# Substitutions in a minibinder against cytochrome c oxidase subunit 6B1

The target is cytochrome c oxidase subunit 6B1 from Boreoeutheria.

Target sequence: MAEDMETKIKNYKTAPFDSRFPNQNQTRNCWQNYLDFHRCQKAMTAKGGDISVCEWYQRVYQSLCPTSWVTDWDEQRAEGTFPGKI

Starting binder sequence: PLYRVSLEEVRRRAERLARLLEREGGFRVRISFYDGQVIFRLRDGDDEVALVINEVDDDEVDVALFADGVTMERFDRYFDAAKALFERAIQ

Predicted starting complex, target first:
């Protein structure tokens, strides 16, 4: 179940510094962690690796991304219309 | 993003930031004060977002925006505006 906004605010942890986002743009950070999670899952699944190593990316994007964006992106991935390259 | 300012200083300037958010940002603003956190709840029409200031160290806070049901373009606009006004408020 996706967390509501109030729960996200209460549980929010500052992410470690990420040199890809030196100005800490949340939208780009949200987007990149969503991509990183799914790219990580795909790579680990393909080589039979430990998927739990992807967990940090998931926690970051679930914290930073509005729930409606994630819901839409999940649906787009399932439909084959997702704009990001995974 | 991280700012070198104490949460206590943010609390002292919270009313100034609220006025800037209202007058220049066009938001209706409500402030909530918690241990380790100050939240500015912003309403713009049907959009409701929260500018959250979290203490990460004695002289350092993290500023983040939380929202749902807004487009990426509006989220960016809200965050850019709120961030700029936050920076002015803590000067």
């Amino acid at each position: 179940m996706a967390e509501d906004m109030e729960t996200k605010i209460k549980n929010y942890k500052t992410a470690p510094f990420d040199s890809r986002f030196p100005n800490q743009n949340q939208t780009r950070n949200c987007w990149q962690n969503y991509l990183d999670f799914h790219r990580c899952q795909k790579a680990m699944t393909a080589k039979g690796g430990d998927i739990s190593v992807c967990e940090w990316y998931q926690r970051v994007y679930q914290s930073l991304c509005p729930t409606s964006w994630v819901t839409d992106w999940d649906e787009q991935r399932a439909e084959g219309t997702f704009p990001g390259k995974i | 993003p991280l700012y070198r300012v104490s949460l206590e200083e943010v609390r002292r300037r919270a009313e100034r930031l609220a006025r800037l958010l209202e007058r220049e940002g066009g938001f209706r603003v409500r402030i909530s004060f918690y241990d380790g956190q100050v939240i500015f709840r912003l309403r713009d029409g049907d959009d409701e977002v929260a500018l959250v200031i979290n203490e990460v160290d004695d002289d350092e806070v993290d500023v983040a925006l939380f929202a749902d049901g807004v487009t990426m373009e509006r989220f960016d606009r809200y965050f850019d505006a709120a961030k700029a006004l936050f920076e002015r408020a803590i000067q």

Every structure and outcome here is a computational prediction; none comes from an assay.

## p.Ala64Val

Rank p.Ala64Val against the starting design: which binds the target more strongly?

Prediction: The variant appears far stronger and becomes the current lead.

Binder position 64, on the fifth strand, rests against target Tyr12 before and after. Valine suits a strand and offers more nonpolar surface, so it probably fits that ring more snugly. Binder Asp76 stops packing against target Thr27 but keeps its hydrogen bond.

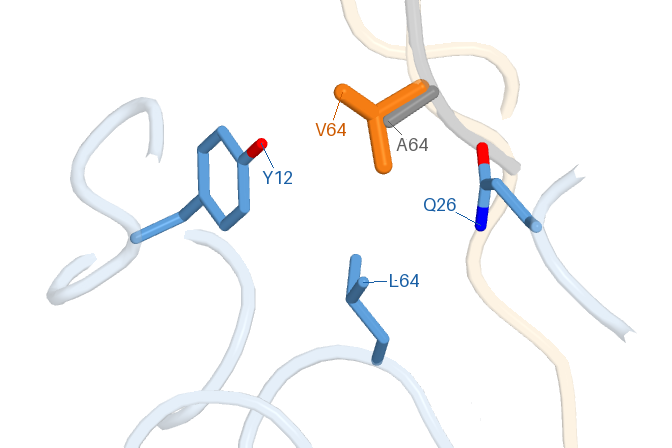
Binder p.Ala64Val beside target Tyr12, Gln26 and Leu64, with the old side chain gray, the new one orange and target residues blue. In every panel, a dashed line is a polar contact in that particular model; the description keeps to bonds found in a majority of the models.

## p.Leu2Pro and p.Phe79Met

Is the effect of p.Leu2Pro with p.Phe79Met on affinity positive, negative or null?

Prediction: Strongly negative. The lead stands.

In the lead, binder Leu2 on the first strand grazes target Thr14, and binder Phe79 on the second helix lies against target Gln26. The variant has no reliable modelled pose. Proline lacks a backbone amide hydrogen and could disrupt the strand, but this pair cannot separate the two effects.

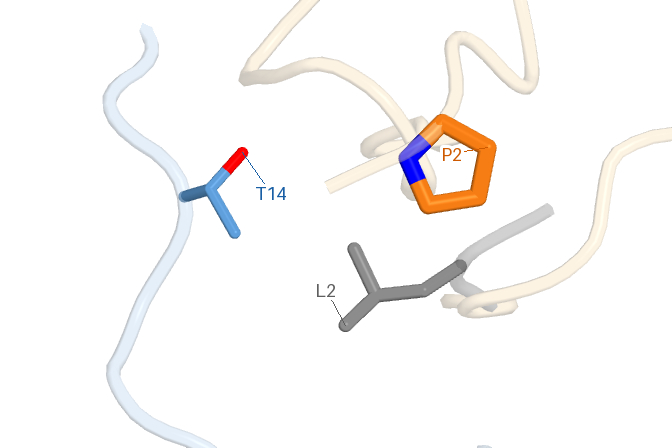
Binder p.Leu2Pro near target Thr14, with the variant overlaid on the lead's pose.

## p.Ala67Gly

Does p.Ala67Gly undermine what the current lead does well against the target?

Prediction: Yes, it weakens binding, and alanine stays.

Either residue in this binder loop only brushes target Met5 and Pro66. The losses come elsewhere: binder Ile39, Asn54 and Val56 stop packing against target Ile9, Tyr12 and Thr14, respectively. Glycine's flexibility may loosen the loop and shift the neighboring strands.

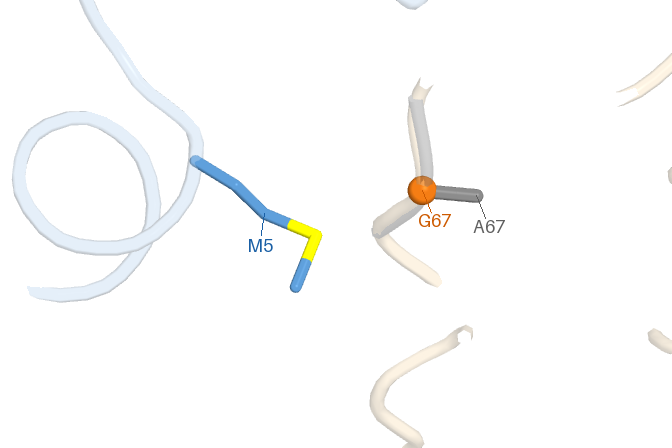
Binder p.Ala67Gly near target Met5.

## p.Phe66Val

Does p.Phe66Val make this binder stickier to the target?

Prediction: No, less sticky, so phenylalanine is retained.

From the fifth strand, binder Phe66 spans target Met5, Lys8, Ile9 and Tyr12. Valine reaches only Lys8 and Ile9, and binder Asp68 also loses its packing against target Thr67. New contacts, including binder Ala50 with target Ile9, apparently cannot replace the ring's broad coverage.

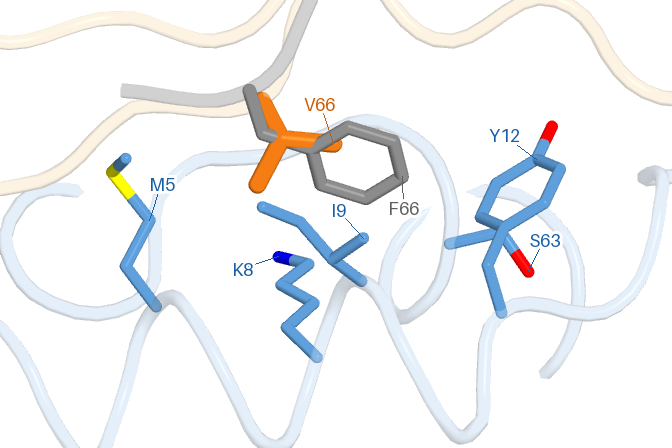
Binder p.Phe66Val with target Met5, Lys8, Ile9, Tyr12 and Ser63.

## p.Pro1Phe and p.Asp76Tyr

Might p.Pro1Phe with p.Asp76Tyr make this a weaker binder?

Prediction: Yes, much weaker. Neither is kept.

In the lead, binder Pro1 sits against target Gln24, while binder Asp76 on the second helix hydrogen-bonds to target Thr27. No dependable pose emerges for the variant. Bulky rings may fit poorly beside these polar residues, though either substitution could be responsible.

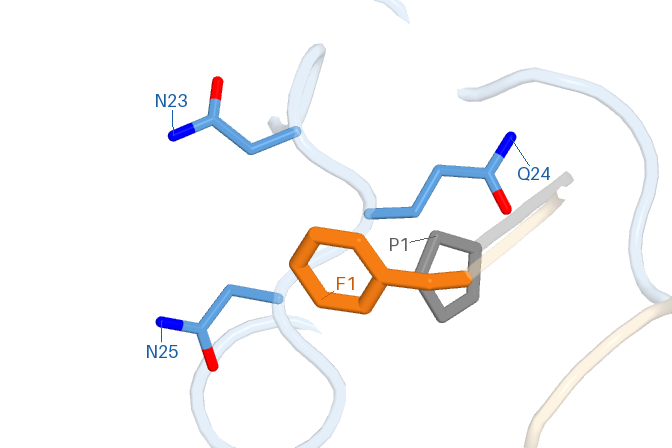
Binder p.Pro1Phe near target Asn23, Gln24 and Asn25.

## p.Gly69Tyr and p.Lys83Leu

Rank p.Gly69Tyr with p.Lys83Leu against the current lead: which binds more strongly?

Prediction: The variant appears stronger, and both substitutions carry forward.

Binder Tyr69 preserves the loop's backbone hydrogen bond to target Ser68 and adds packing against it, with a side chain that glycine lacks. Neighboring binder Asp68 gains packing against target Pro66 and Ser68. Binder position 83, on the second helix, has no consistent target contact with either residue. The contacts point toward tyrosine, but leucine could help indirectly.

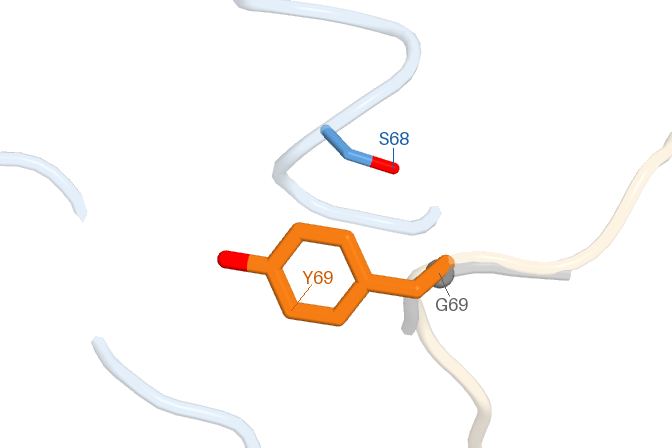
Binder p.Gly69Tyr beside target Ser68.

## p.Gln37Met and p.Phe79Met

Is the effect of p.Gln37Met with p.Phe79Met on affinity positive, negative or null?

Prediction: Positive. This variant becomes the lead.

On the third strand, binder Gln37 hydrogen-bonds to the backbone of target Ile9; methionine instead packs against that residue, a reasonable nonpolar match. Binder Met79 lies against target Gln26 as phenylalanine does, and binder Asn54 gains a hydrogen bond to target Thr14. Neither substitution earns sole credit, but Met79 is tolerated here, making Pro2 the likelier cause of the earlier loss.

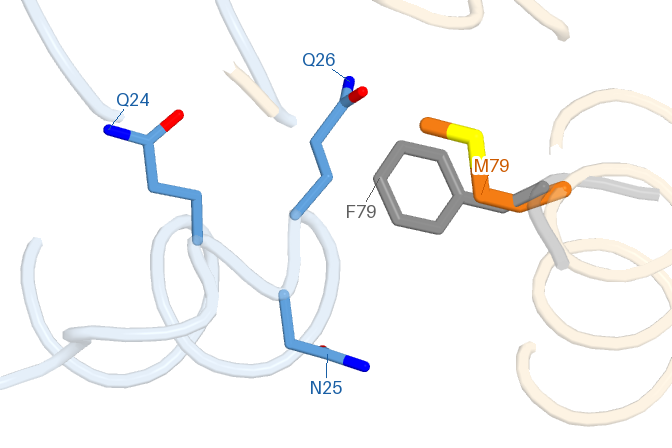
Binder p.Phe79Met with target Gln24, Asn25 and Gln26.

## p.Pro1His and p.Val56Asn

Does p.Pro1His with p.Val56Asn undermine the current lead's hold on the target?

Prediction: Yes, binding weakens, and both are dropped.

Binder Pro1 now only skims target Gln24, whereas histidine settles against target Asn23. On the fourth strand, binder position 56 touches target Thr14 as either valine or asparagine. The contacts offer no clear explanation, although asparagine generally suits strands less well.

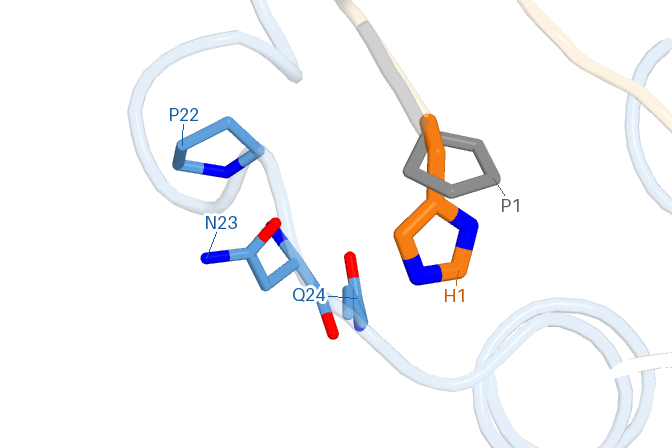
Binder p.Pro1His near target Pro22, Asn23 and Gln24.

## p.Arg41Glu

Does p.Arg41Glu make this binder stickier?

Prediction: No, about equally sticky. The lead keeps arginine.

Binder Arg41, on the third strand, packs against target Met1 and forms a salt bridge with target Glu6. Glutamate keeps the packing and loses the bridge. Binder Glu48 and Phe75 gain packing against target Met1 and Thr27, respectively, while binder Asn54 loses it against target Tyr12. The bridge seems dispensable, or the rearrangement offsets its loss.

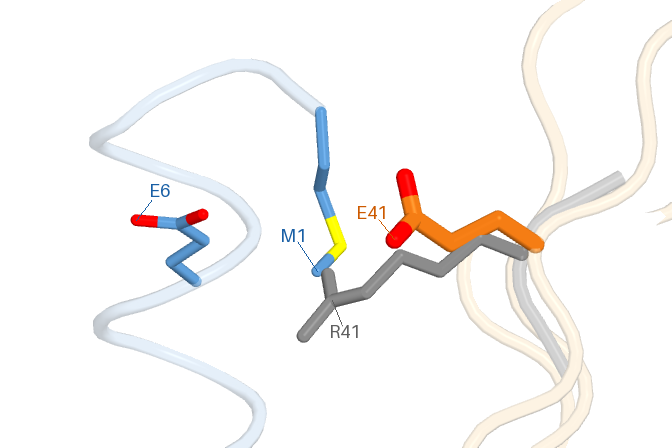
Binder p.Arg41Glu with target Met1 and Glu6.

## p.Phe66His and p.Met72Phe

Might p.Phe66His with p.Met72Phe weaken binding?

Prediction: Yes, greatly. The lead is unchanged.

Binder Phe66 covers target Met5, Lys8, Ile9 and Tyr12, while binder Met72 on the second helix nestles against target Thr27, Trp69 and Trp73. The variant cannot be placed with confidence. Histidine brings polarity to a largely nonpolar patch, and phenylalanine is bulkier and stiffer than methionine; either could spoil the fit.

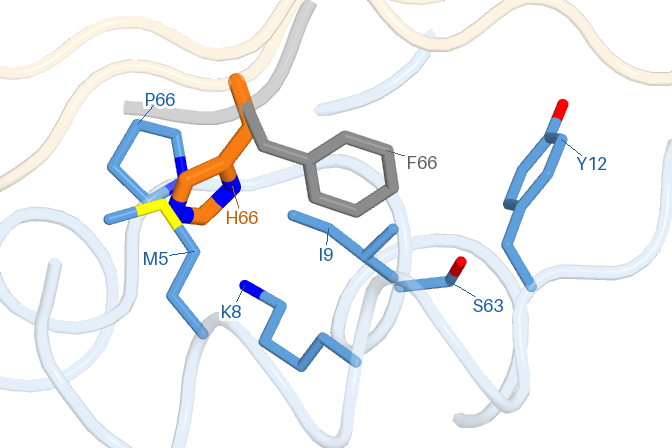
Binder p.Phe66His overlaid on the lead's pose, with target Met5, Lys8, Ile9, Tyr12, Ser63 and Pro66.

## p.Ala67Gly and p.Asp76Glu

Rank p.Ala67Gly with p.Asp76Glu against the current lead: which binds more strongly?

Prediction: The lead binds far more strongly and stays.

Binder position 67 again just brushes target Met5 and Pro66. The longer binder Glu76 touches target Thr27 without aspartate's hydrogen bond. Binder Asn54 loses its contacts with target Tyr12 and Thr14, and binder Phe75 comes off target Gln26. Glycine alone is unfavorable in an earlier lead, so glutamate's share is uncertain.

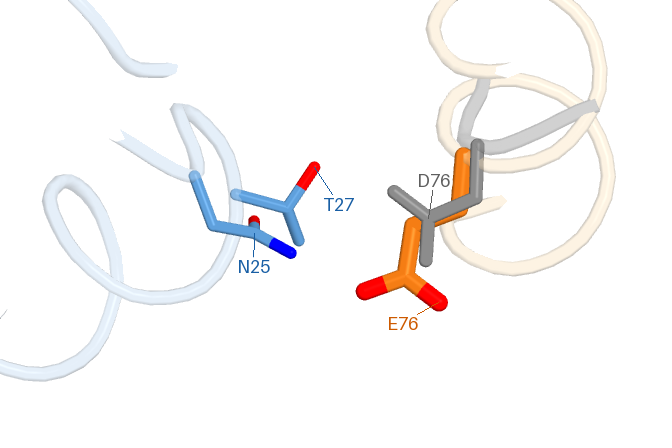
Binder p.Asp76Glu near target Asn25 and Thr27.

## p.Asp68Asn

Is the effect of p.Asp68Asn on affinity positive, negative or null?

Prediction: Negative, so aspartate remains.

In its loop, binder Asp68 packs against target Pro66, Thr67 and Ser68 and hydrogen-bonds to Ser68, despite the nearby like charge of target Asp4. Asparagine removes that repulsion and hydrogen-bonds to target Met1, Thr67 and Ser68, but packs only against Thr67. Binder Asn54 loses target Tyr12 and Thr14, and binder Phe66 loses target Met5, though it gains Ser63. Aspartate may hold the loop in a position that better suits the wider interface.

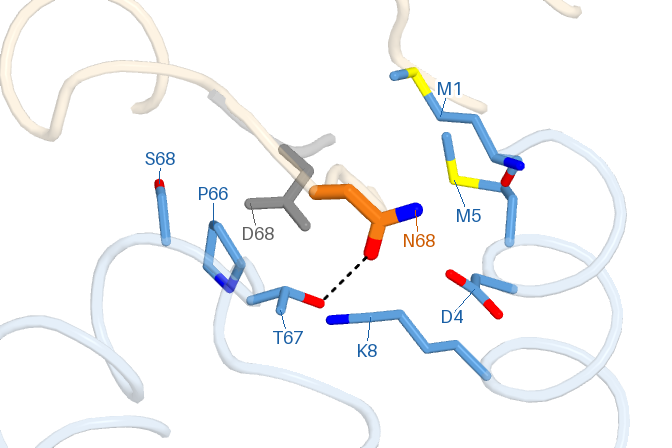
Binder p.Asp68Asn with target Met1, Asp4, Met5, Lys8, Pro66, Thr67 and Ser68.

## p.Pro1Gln and p.Asn54Ile

Does p.Pro1Gln with p.Asn54Ile undermine what the current lead does well?

Prediction: Yes, binding suffers severely. Neither carries forward.

Binder Pro1 hardly meets target Gln24, but binder Asn54 on the fourth strand rests on target Tyr12 and hydrogen-bonds to target Thr14. The variant yields no trustworthy pose. Isoleucine's side chain cannot make that bond, a plausible cause, although losing proline may also matter.

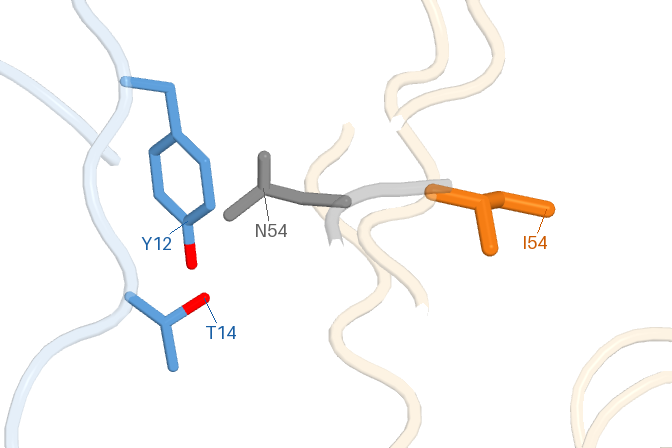
Binder p.Asn54Ile overlaid on the lead's pose, beside target Tyr12 and Thr14.

## p.Phe66Leu and p.Asp68Glu

Does p.Phe66Leu with p.Asp68Glu make this binder stickier?

Prediction: No, far less sticky. The lead holds.

Binder Leu66 keeps target Lys8, Ile9 and Tyr12 but, like valine, misses Met5. Binder Glu68 forms a salt bridge with target Lys8 and hydrogen-bonds to target Thr67, giving up aspartate's contacts with target Ser68. Binder Asp62 also loses its hydrogen bond to target Tyr12. The new bridge apparently cannot compensate, and blame cannot be divided between the substitutions.

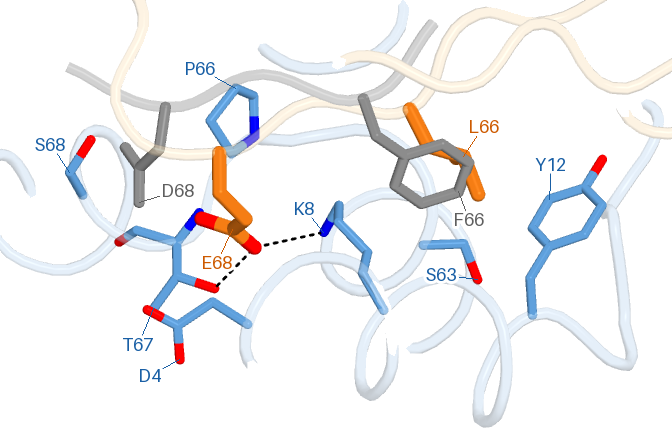
Binder p.Phe66Leu and p.Asp68Glu with target Asp4, Lys8, Tyr12, Ser63, Pro66, Thr67 and Ser68.

## p.Asn54Leu and p.Ala67Trp

Might p.Asn54Leu with p.Ala67Trp make this a weaker binder?

Prediction: Yes, weaker by a wide margin, and both are set aside.

The variant's pose is too uncertain to show contacts. Leucine, like isoleucine, cannot supply binder Asn54's hydrogen bond to target Thr14. Tryptophan may crowd the loop where binder Ala67 lightly meets target Met5 and Pro66. Either could account for the loss.

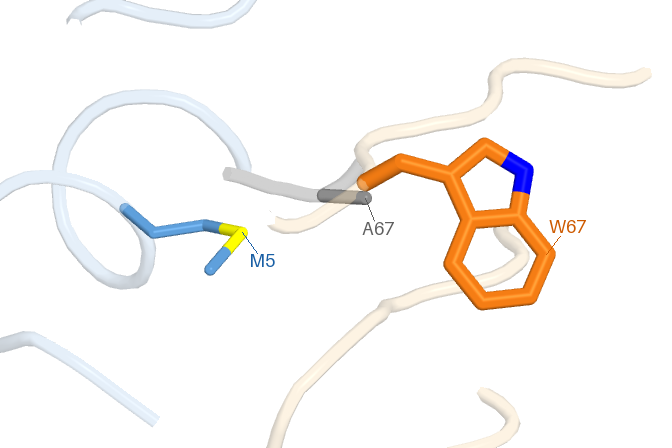
Binder p.Ala67Trp overlaid on the lead's pose, near target Met5.

## p.Asp76Val

Rank p.Asp76Val against the current lead: which binds more strongly?

Prediction: The lead, by far. Aspartate stays.

Binder Val76 scarcely reaches target Thr27 and cannot make aspartate's hydrogen bond. Binder Asn54 and Asp62 also lose, respectively, a hydrogen bond and packing with target Thr14, despite some gains elsewhere. This lone substitution suggests that the short polar link helps position the binder, consistent with the tyrosine and glutamate variants.

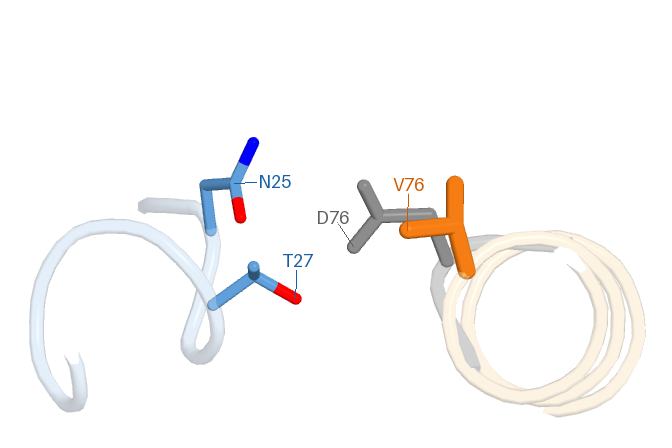
Binder p.Asp76Val near target Asn25 and Thr27.

## The final design and what the target wants

The best design carries p.Gln37Met, p.Ala64Val, p.Gly69Tyr, p.Phe79Met and p.Lys83Leu. It is predicted to bind far more strongly than the start, with a confidently modelled interface.

Final binder sequence: PLYRVSLEEVRRRAERLARLLEREGGFRVRISFYDGMVIFRLRDGDDEVALVINEVDDDEVDVVLFADYVTMERFDRYMDAALALFERAIQ

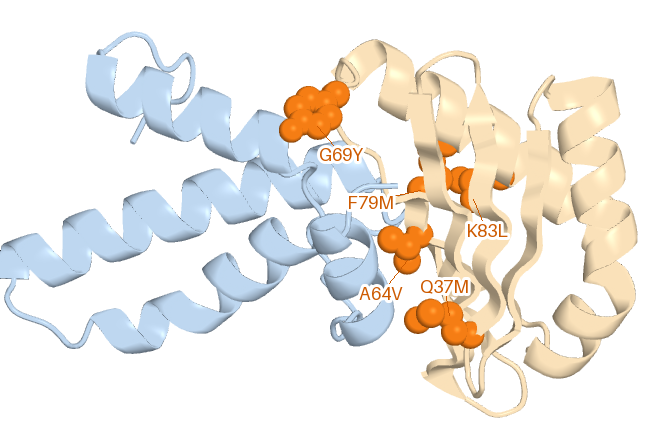
The final complex, with the target pale blue, the binder pale orange and side chains that differ from the start as orange spheres.

The predictions favor nonpolar coverage of target Met5, Ile9 and Tyr12. Binder Val64 and the large ring of Phe66 have the clearest support, with Met37, Ile39 and Val52 also covering target Ile9. On the binder's second helix, Met72 and Phe75 provide hydrophobic contact with target Trp69, and Met79 rests on target Gln26.

They also favor short polar side chains at specific sites: binder Asp76 for target Thr27, and binder Asp68 for target Ser68. Binder Asn54 and Asp62 serve target Tyr12 and Thr14, although neither is tested alone. Binder Tyr69 adds packing against target Ser68, but its benefit cannot be separated from that of Leu83.

The predictions argue against shrinking binder Phe66, putting glycine at binder position 67, or replacing binder Asp68 or Asp76. Proline at binder position 2, nonpolar residues at 54 and replacements for Pro1 are suspect, though only from paired substitutions. Salt bridges appear less decisive than fit: losing the one to target Glu6 changes little, and gaining one to target Lys8 does not rescue its variant.